# Shaping a nanobody against FliS

A lone tryptophan sits among the leucines, methionines and charged residues of this largely helical site on FliS, a bacterial flagellar secretion chaperone. All structures here, and all gains, losses and neutral effects, are computed estimates rather than measurements.

Target sequence: MLASDAYAQYNRNKILTASPAELTLMLYEGCIKFINIAIKATEDKDIQKANLNIQKAEKIIDEFRRTLDFKYPVAKDFDVVYEYVGRRLIEANISKEKEILEECATHMRTMRDAWKEVMRLAPHSDASGARRQA

Starting nanobody: EVQLVESGGGVVQPGGSLRLSCAASGFTLSERLMYWYRQAAGIERELIAAIFLDEIIYYVDSVKGRFTISRDNSENTMYLQMNSLRAEDTGLYYCARFASYLSSLFGRVDAIWGQGTLVTVSS

Backbone model:
């Protein structure tokens, strides 16, 4: 039995063990949202609000890194981006340079869009456990 | 050793309320994306709620407005407040932390599950 032809096996695995693809997308959107709030707060010179929202974005990056499964080669590619963004968010929190935050948001939008494409191309991505499929 | 322990299940009449607890040990619950699942007899587990940073909160449509997910980080415990309970809410309730979310599209996702707590809504 080939893994690519095992649609029934995929559905069983998805139901029992899947993290919802929609929830992953919500995490990307949350990270982008917090960075955008930090950019606005930086423009407004609201340092405390910028710090808080940068820290929230950092926590989402930490969760993405903790949940990577390095048995899959693609995980290394994701981790390169997450390590870079995590480090730049720390730097932005110190320097308050909104250009660093804008760069981080661009990277995270790229990751979100890549995730959306995976969901669109894989028939099993639209059947994750978070979906309303009565 | 990483563990999740659910409690608070029981028998309740329709329209009643229960509060489920998920006590975590071996990791800091507030730093992780956490889930509630339920399983009725004869069907697969259903994701019903998830929480991260107390700001990213997901509910399945069938429980929106009736269930509230929350955490007490000082007790390293997650809660599910279930109000307006219905017969179809009967089932075994699990809390979970997933080890990998990316692999959910391509195979097995390692998850940390509790043992479950039974909720029976009987009329």
């Amino acid at each position: 039995m080939l893994a690519s032809d095992a649609y029934a096996q995929y559905n069983r695995n998805k139901i029992l063990t899947a993290s919802p693809a929609e929830l992953t997308l919500m995490l990307y959107e949350g990270c982008i949202k917090f960075i955008n709030i930090a950019i606005k707060a930086t423009e407004d010179k609201d340092i405390q609000k910028a710090n808080l929202n940068i820290q929230k974005a950092e926590k989402i990056i930490d969760e993405f890194r903790r949940t990577l499964d390095f048995k899959y080669p693609v995980a290394k590619d994701f981790d390169v981006v997450y390590e870079y963004v995590g480090r730049r968010l720390i730097e932005a929190n110190i320097s308050k340079e909104k250009e660093i935050l804008e760069e981080c948001a661009t990277h995270m939008r790229t990751m979100r869009d890549a995730w959306k494409e995976v969901m669109r191309l894989a028939p099993h991505s639209d059947a994750s456990g978070a979906r309303r499929q009565a | 050793e990483v563990q999740l322990v659910e409690s608070g299940g029981g028998v309740v009449q329709p329209g009643g309320s229960l509060r489920l607890s998920c006590a975590a040990s071996g990791f800091t619950l507030s730093e992780r994306l956490m889930y509630w699942y339920r399983q009725a007899a004869g069907i697969e587990r259903e994701l019903i709620a998830a929480i991260f940073l107390d700001e990213i909160i997901y509910y399945v449509d069938s429980v929106k407005g009736r269930f509230t997910i929350s955490r007490d980080n000082s007790e390293n415990t997650m809660y599910l407040q279930m109000n307006s309970l219905r017969a179809e809410d009967t089932g075994l309730y699990y809390c979970a932390r997933f080890a990998s979310y990316l692999s959910s599209l391509f195979g097995r996702v390692d998850a940390i599950w509790g043992q479950g707590t039974l909720v029976t809504v009987s009329s």

Numbering runs sequentially along each chain, not by an antibody scheme. Each nanobody mutant is compared with the parent sequence, meaning the best design so far.

## R32L + F52P

Q: What do leucine in CDR1 and proline in CDR2 do together?

A: The mutant is expected to be a far weaker binder. Arg32 normally forms a salt bridge with target Glu63, while Phe52 rests on the target's Leu27, Lys59, Ile60 and Glu63. Either loss could matter, but the mutant cannot be placed reliably.

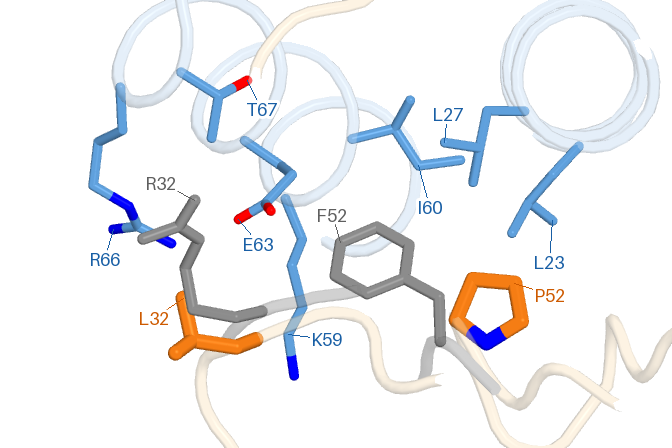
R32L + F52P, with old side chains gray, new ones orange and target residues, including Leu27 and Glu63, blue. Throughout, dashed lines are the polar contacts of just the one model drawn; a bond that most other predictions lack is treated as absent in the text.

## E31R + Y101W

Q: How does a CDR1 charge reversal combine with a larger CDR3 ring?

A: Predicted binding is about the same, so the parent sequence stays. Arg31 keeps the backbone hydrogen bond to target Arg66 but loses the salt bridge. Trp101 reaches the target's Phe64, Phe78 and Trp115, which may compensate.

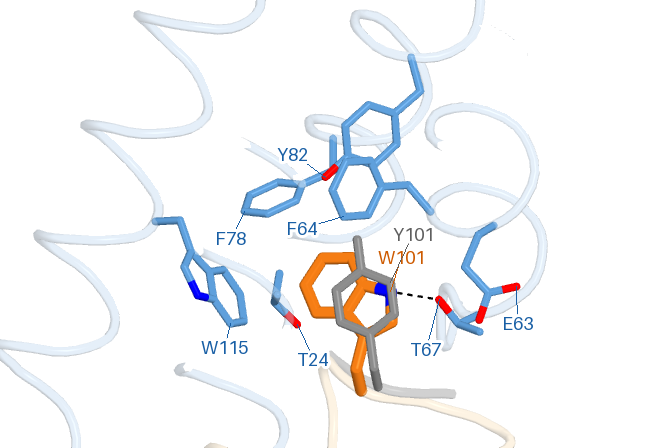
Y101W with target Phe64, Phe78, Tyr82 and Trp115.

## Y58I + L105R

Q: What if CDR2 trades a ring for isoleucine and CDR3 takes a charge?

A: A far weaker binder is expected, with no dependable bound model. Tyr58 normally meets target Met26, and Leu105 meets target Trp115 and Val118. Arginine probably suits that nonpolar patch poorly, though neither mutation is isolated.

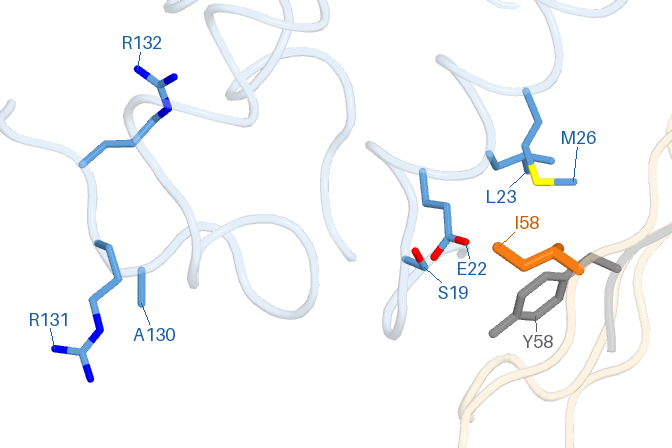
Y58I with target Leu23 and Met26.

## L33I + F106L

Q: Do nonpolar swaps in CDR1 and CDR3 matter?

A: Expected binding hardly changes, and neither is kept. Ile33 adds target Glu63 to its Leu27 contact, while position 106 remains peripheral. The binder shifts, drawing Leu105 away from target Trp115 and Val118.

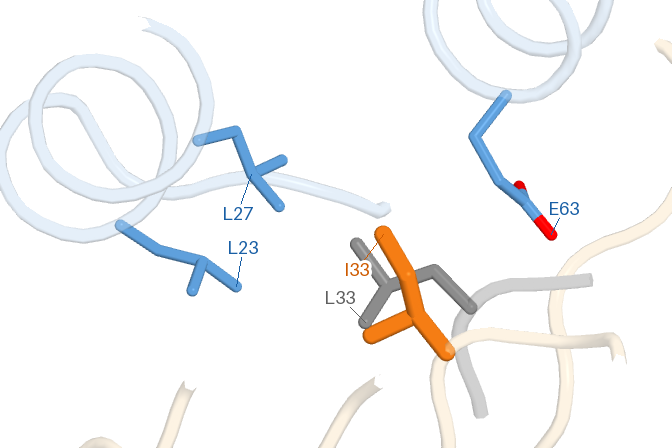
L33I with target Leu23, Leu27 and Glu63.

## S100A

Q: What follows from removing this CDR3 hydroxyl?

A: The mutant is expected to bind similarly and is set aside. Ser100 only grazes target Thr67 and Asp69, and alanine makes no lasting contact, so there seems little to lose.

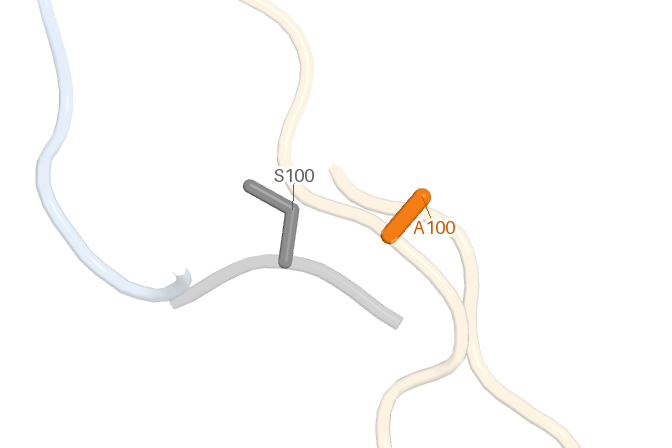
S100A, with the old binder laid onto the new pose.

## E31S + R32Y

Q: What happens when both CDR1 charges go?

A: Predicted binding stays level, and the parent sequence stands. The salt bridges to target Arg66 and Glu63 disappear, but Tyr32 lies against Arg66 without arginine's like-charge repulsion, possibly offsetting the loss.

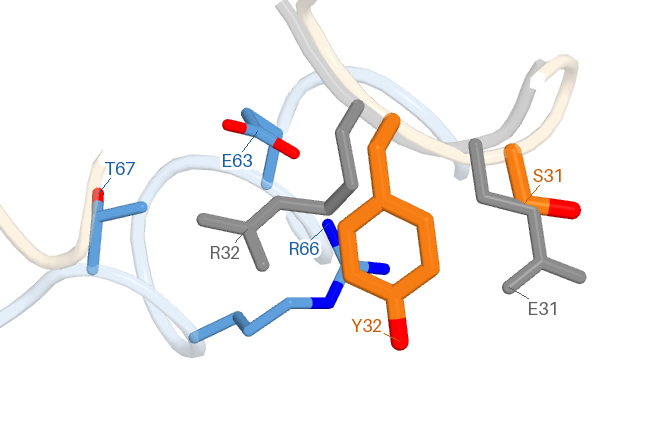
E31S + R32Y with target Glu63, Arg66 and Thr67.

## A99L

Q: How does extra nonpolar bulk in CDR3 fare?

A: This mutant is expected to be a stronger binder and becomes the parent sequence. Like alanine, Leu99 merely brushes target Thr67. The benefit may be indirect: the binder repositions, bringing Leu102 against target Tyr72 and Val74.

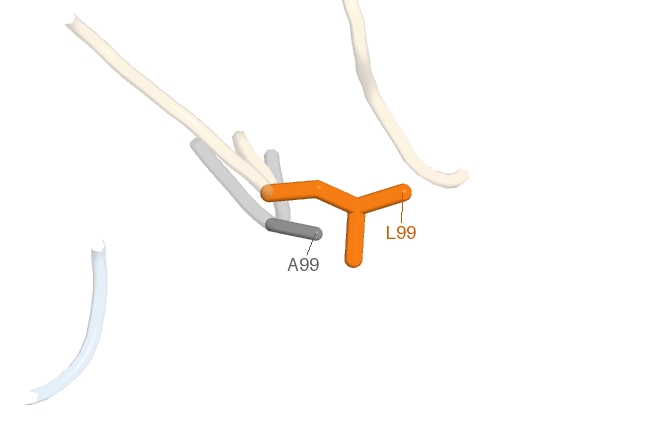
A99L in close-up.

## I57V + Y58W

Q: What comes of shrinking one CDR2 residue and enlarging its neighbour?

A: Comparable binding is predicted, so neither carries forward. Position 57 still skims target Met26. Trp58 loses tyrosine's hydrogen bond to the target's Ala18 backbone but still covers Ala18, Leu23 and Met26, suggesting that either ring serves.

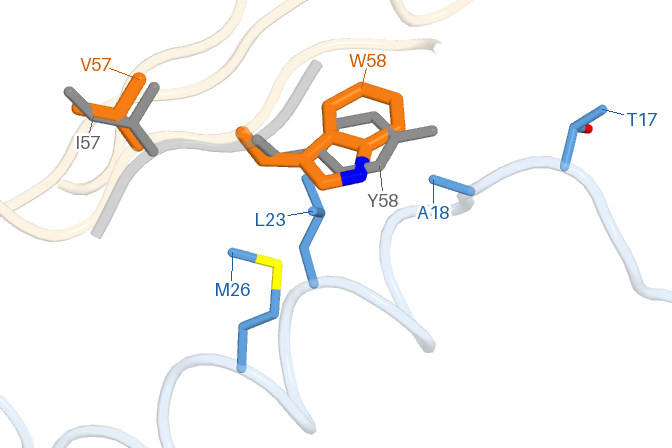
I57V + Y58W with target Ala18, Leu23 and Met26.

## I56T + S103Y

Q: What about threonine in CDR2 with tyrosine in CDR3?

A: The pair is expected to give a far weaker binder, without a trustworthy bound structure. Ile56 normally nestles against target Met26, Leu27 and Ile60, and Ser103 against target Tyr72. Threonine may be too polar, or tyrosine too bulky.

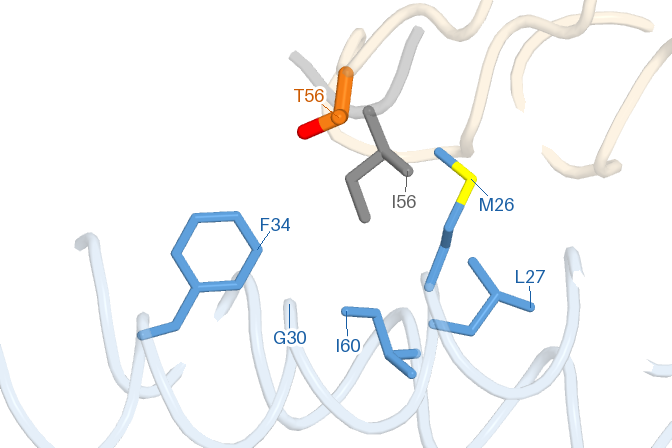
I56T laid onto the earlier design's pose, with target Met26, Leu27 and Ile60.

## F98P + Y101R

Q: How does CDR3 respond to replacing two aromatics?

A: A stronger binder is expected, and both mutations enter the parent sequence. Position 98 trades target Pro20 for Thr67. Arg101 gives up tyrosine's contacts with target Leu27, Glu63 and Trp115, but hydrogen-bonds to Thr24, Thr67 and the Phe64 backbone. Binder Ser100 also bonds to target Asp69. This polar network may help, as may proline's rigidity.

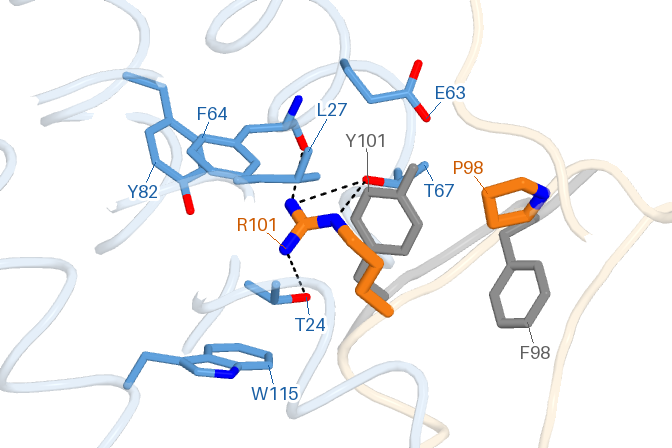
F98P + Y101R with target Thr24, Phe64 and Thr67.

## L105G

Q: What if this CDR3 side chain is removed?

A: The result is expected to be a weaker binder. Leu105 covers target Trp115, Val118, Met119 and Ala122, whereas glycine holds no stable contact. Lost nonpolar burial and a floppier loop are plausible causes.

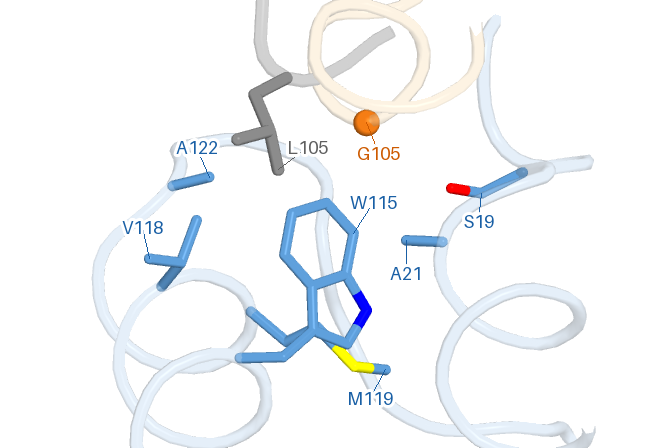
L105G with target Trp115, Val118, Met119 and Ala122.

## R32Y + R101T

Q: What does replacing arginines in CDR1 and CDR3 do?

A: It is expected to make a weaker binder. Tyr32 loses the salt bridge to target Glu63, and Thr101 retains only a backbone hydrogen bond with target Thr67. The earlier tolerance of R32Y points tentatively to position 101.

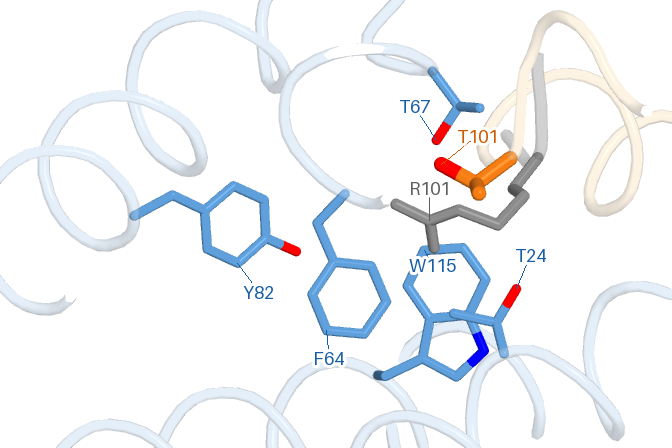
R101T with target Thr24, Phe64 and Thr67.

## Y35H + R108S

Q: How do smaller polar residues in CDR1 and CDR3 compare?

A: Modelled binding is much the same, and the parent sequence remains. His35 keeps target Leu23 but loses Pro20. Arg108 scarcely reaches target Tyr72, so serine probably forfeits little.

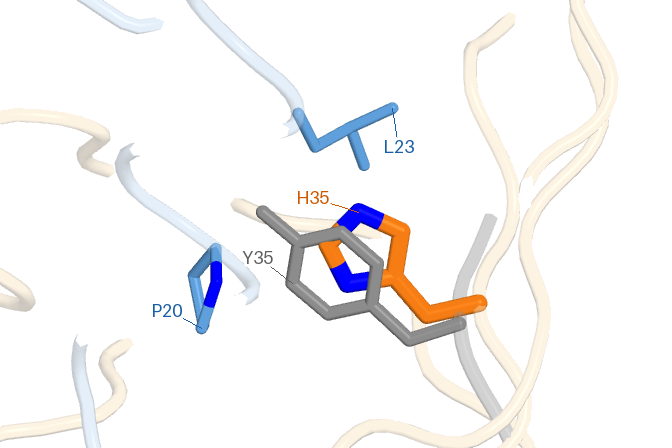
Y35H with target Pro20 and Leu23.

## P98R

Q: What if arginine replaces the CDR3 proline?

A: A weaker binder is expected. Pro98 sits against target Thr67, which Arg98 only brushes, and the binder's Leu47 and Tyr58 slip off target Leu23. Proline may help set the loop's shape.

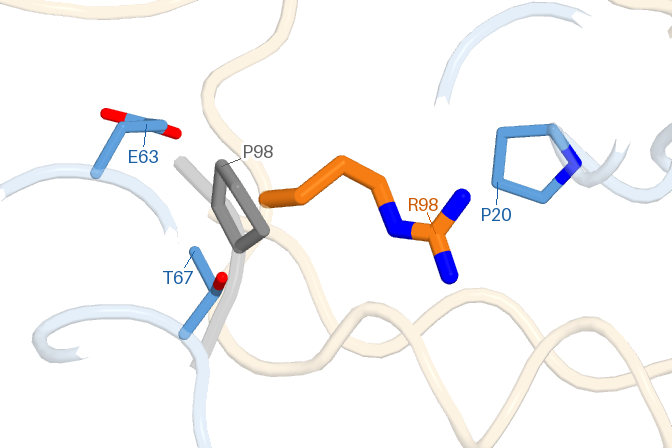
P98R with target Pro20, Glu63 and Thr67.

## F52W

Q: How does a bigger ring fare at this CDR2 position?

A: The mutant is expected to be a weaker binder. Trp52 keeps target Leu27, Lys59 and Ile60 but loses Glu63, and binder Asp110 loses its salt bridge to target Lys71. Phenylalanine apparently fits this helical surface better.

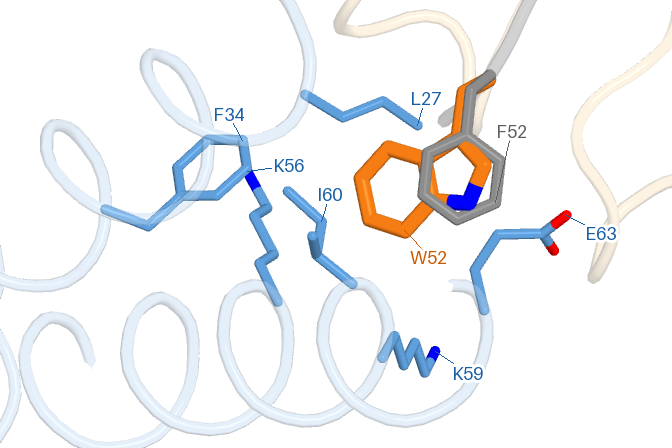
F52W with target Leu27, Lys59, Ile60 and Glu63.

## S100M + F106I

Q: What do methionine and isoleucine bring to CDR3?

A: They are expected to yield a far weaker binder. Met100 loses the hydrogen bond to target Asp69, and Ile106 loses phenylalanine's contacts with target Tyr72 and Pro123. Both positions tolerate other substitutions in an earlier parent sequence, perhaps because they are barely engaged there.

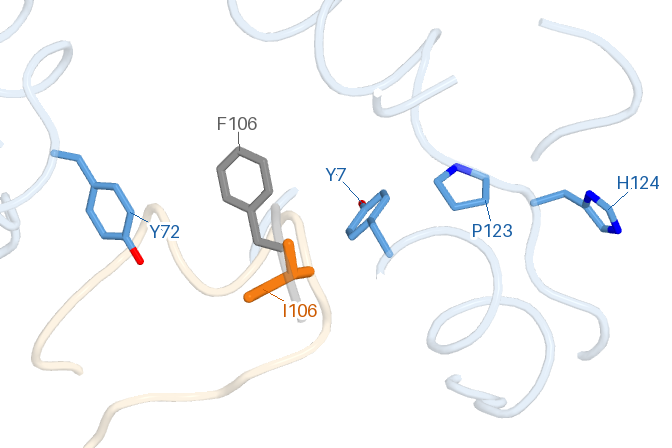
F106I with target Tyr72 and Pro123.

## L33Y + R101V

Q: What happens with a new CDR1 ring and a short, branched CDR3 residue?

A: This mutant is expected to be a stronger binder, and both mutations are kept. Tyr33 retains target Glu63, adds Leu23 and Leu27, and hydrogen-bonds to the Leu23 backbone. Val101 exchanges arginine's hydrogen bonds for contact with target Trp115. The new contacts may outweigh the lost network, though neither mutation can be credited alone.

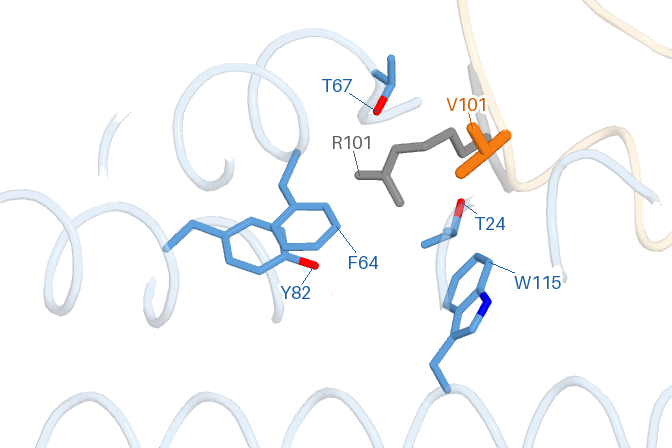
R101V with target Thr24, Thr67 and Trp115.

## E55D + Y58Q

Q: How does CDR2 handle a shorter acid and an amide?

A: A far weaker binder is expected. Asp55 keeps the salt bridge to target Lys56 but fits against it less closely. Gln58 loses tyrosine's hydrogen bonds to target Thr17 and Ala18, along with its cover of Ala18. The binder's framework also loosens from Thr17, hinting that the ring supports this edge, although E55D may contribute.

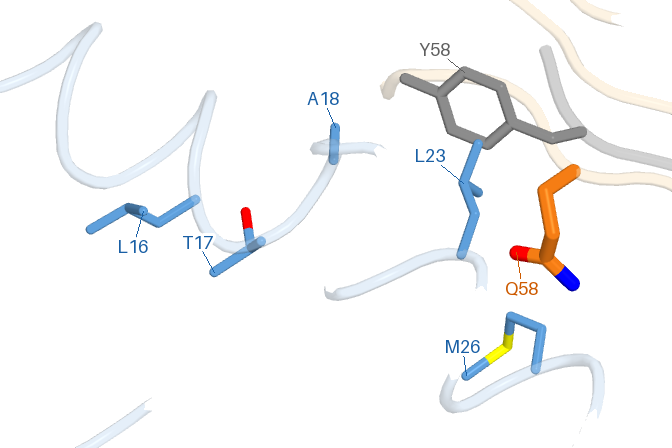
Y58Q with target Thr17, Ala18, Leu23 and Met26.

## L33Y + F98P + A99L + Y101V

The best design carries these mutations and is expected to be a far stronger binder than the start, with a confidently modelled interface.

Final sequence: EVQLVESGGGVVQPGGSLRLSCAASGFTLSERYMYWYRQAAGIERELIAAIFLDEIIYYVDSVKGRFTISRDNSENTMYLQMNSLRAEDTGLYYCARPLSVLSSLFGRVDAIWGQGTLVTVSS

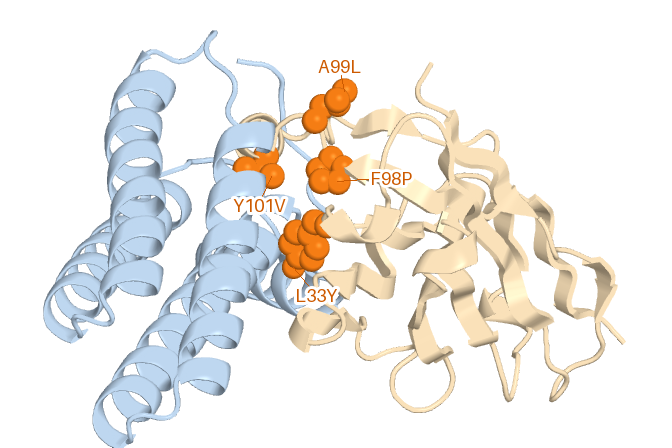
The final complex, with the target pale blue, the binder pale orange and side chains that differ from the start as orange spheres.

## What FliS wants from a binder

The predictions favor aromatic and nonpolar cover for target Leu23, Met26, Leu27 and Ile60, supplied by the binder's Tyr33, Phe52, Ile56 and a ring at 58. In CDR3, they favor proline at 98, leucine at 99, and nonpolar Val101, Leu102, Leu105 and Phe106 around target Tyr72, Trp115 and Met119. Position 101 accepts varied chemistry, depending on accompanying mutations.

Binder Arg32 and Glu55 pair with target Glu63 and Lys56, although the CDR1 charges appear dispensable in the starting design. The predictions disfavor tryptophan at 52, arginine at 98 and glycine at 105. Paired mutations also suggest avoiding proline at 52, polarity at 56, charge at 105, and the loss of an engaged ring at 58 or 106.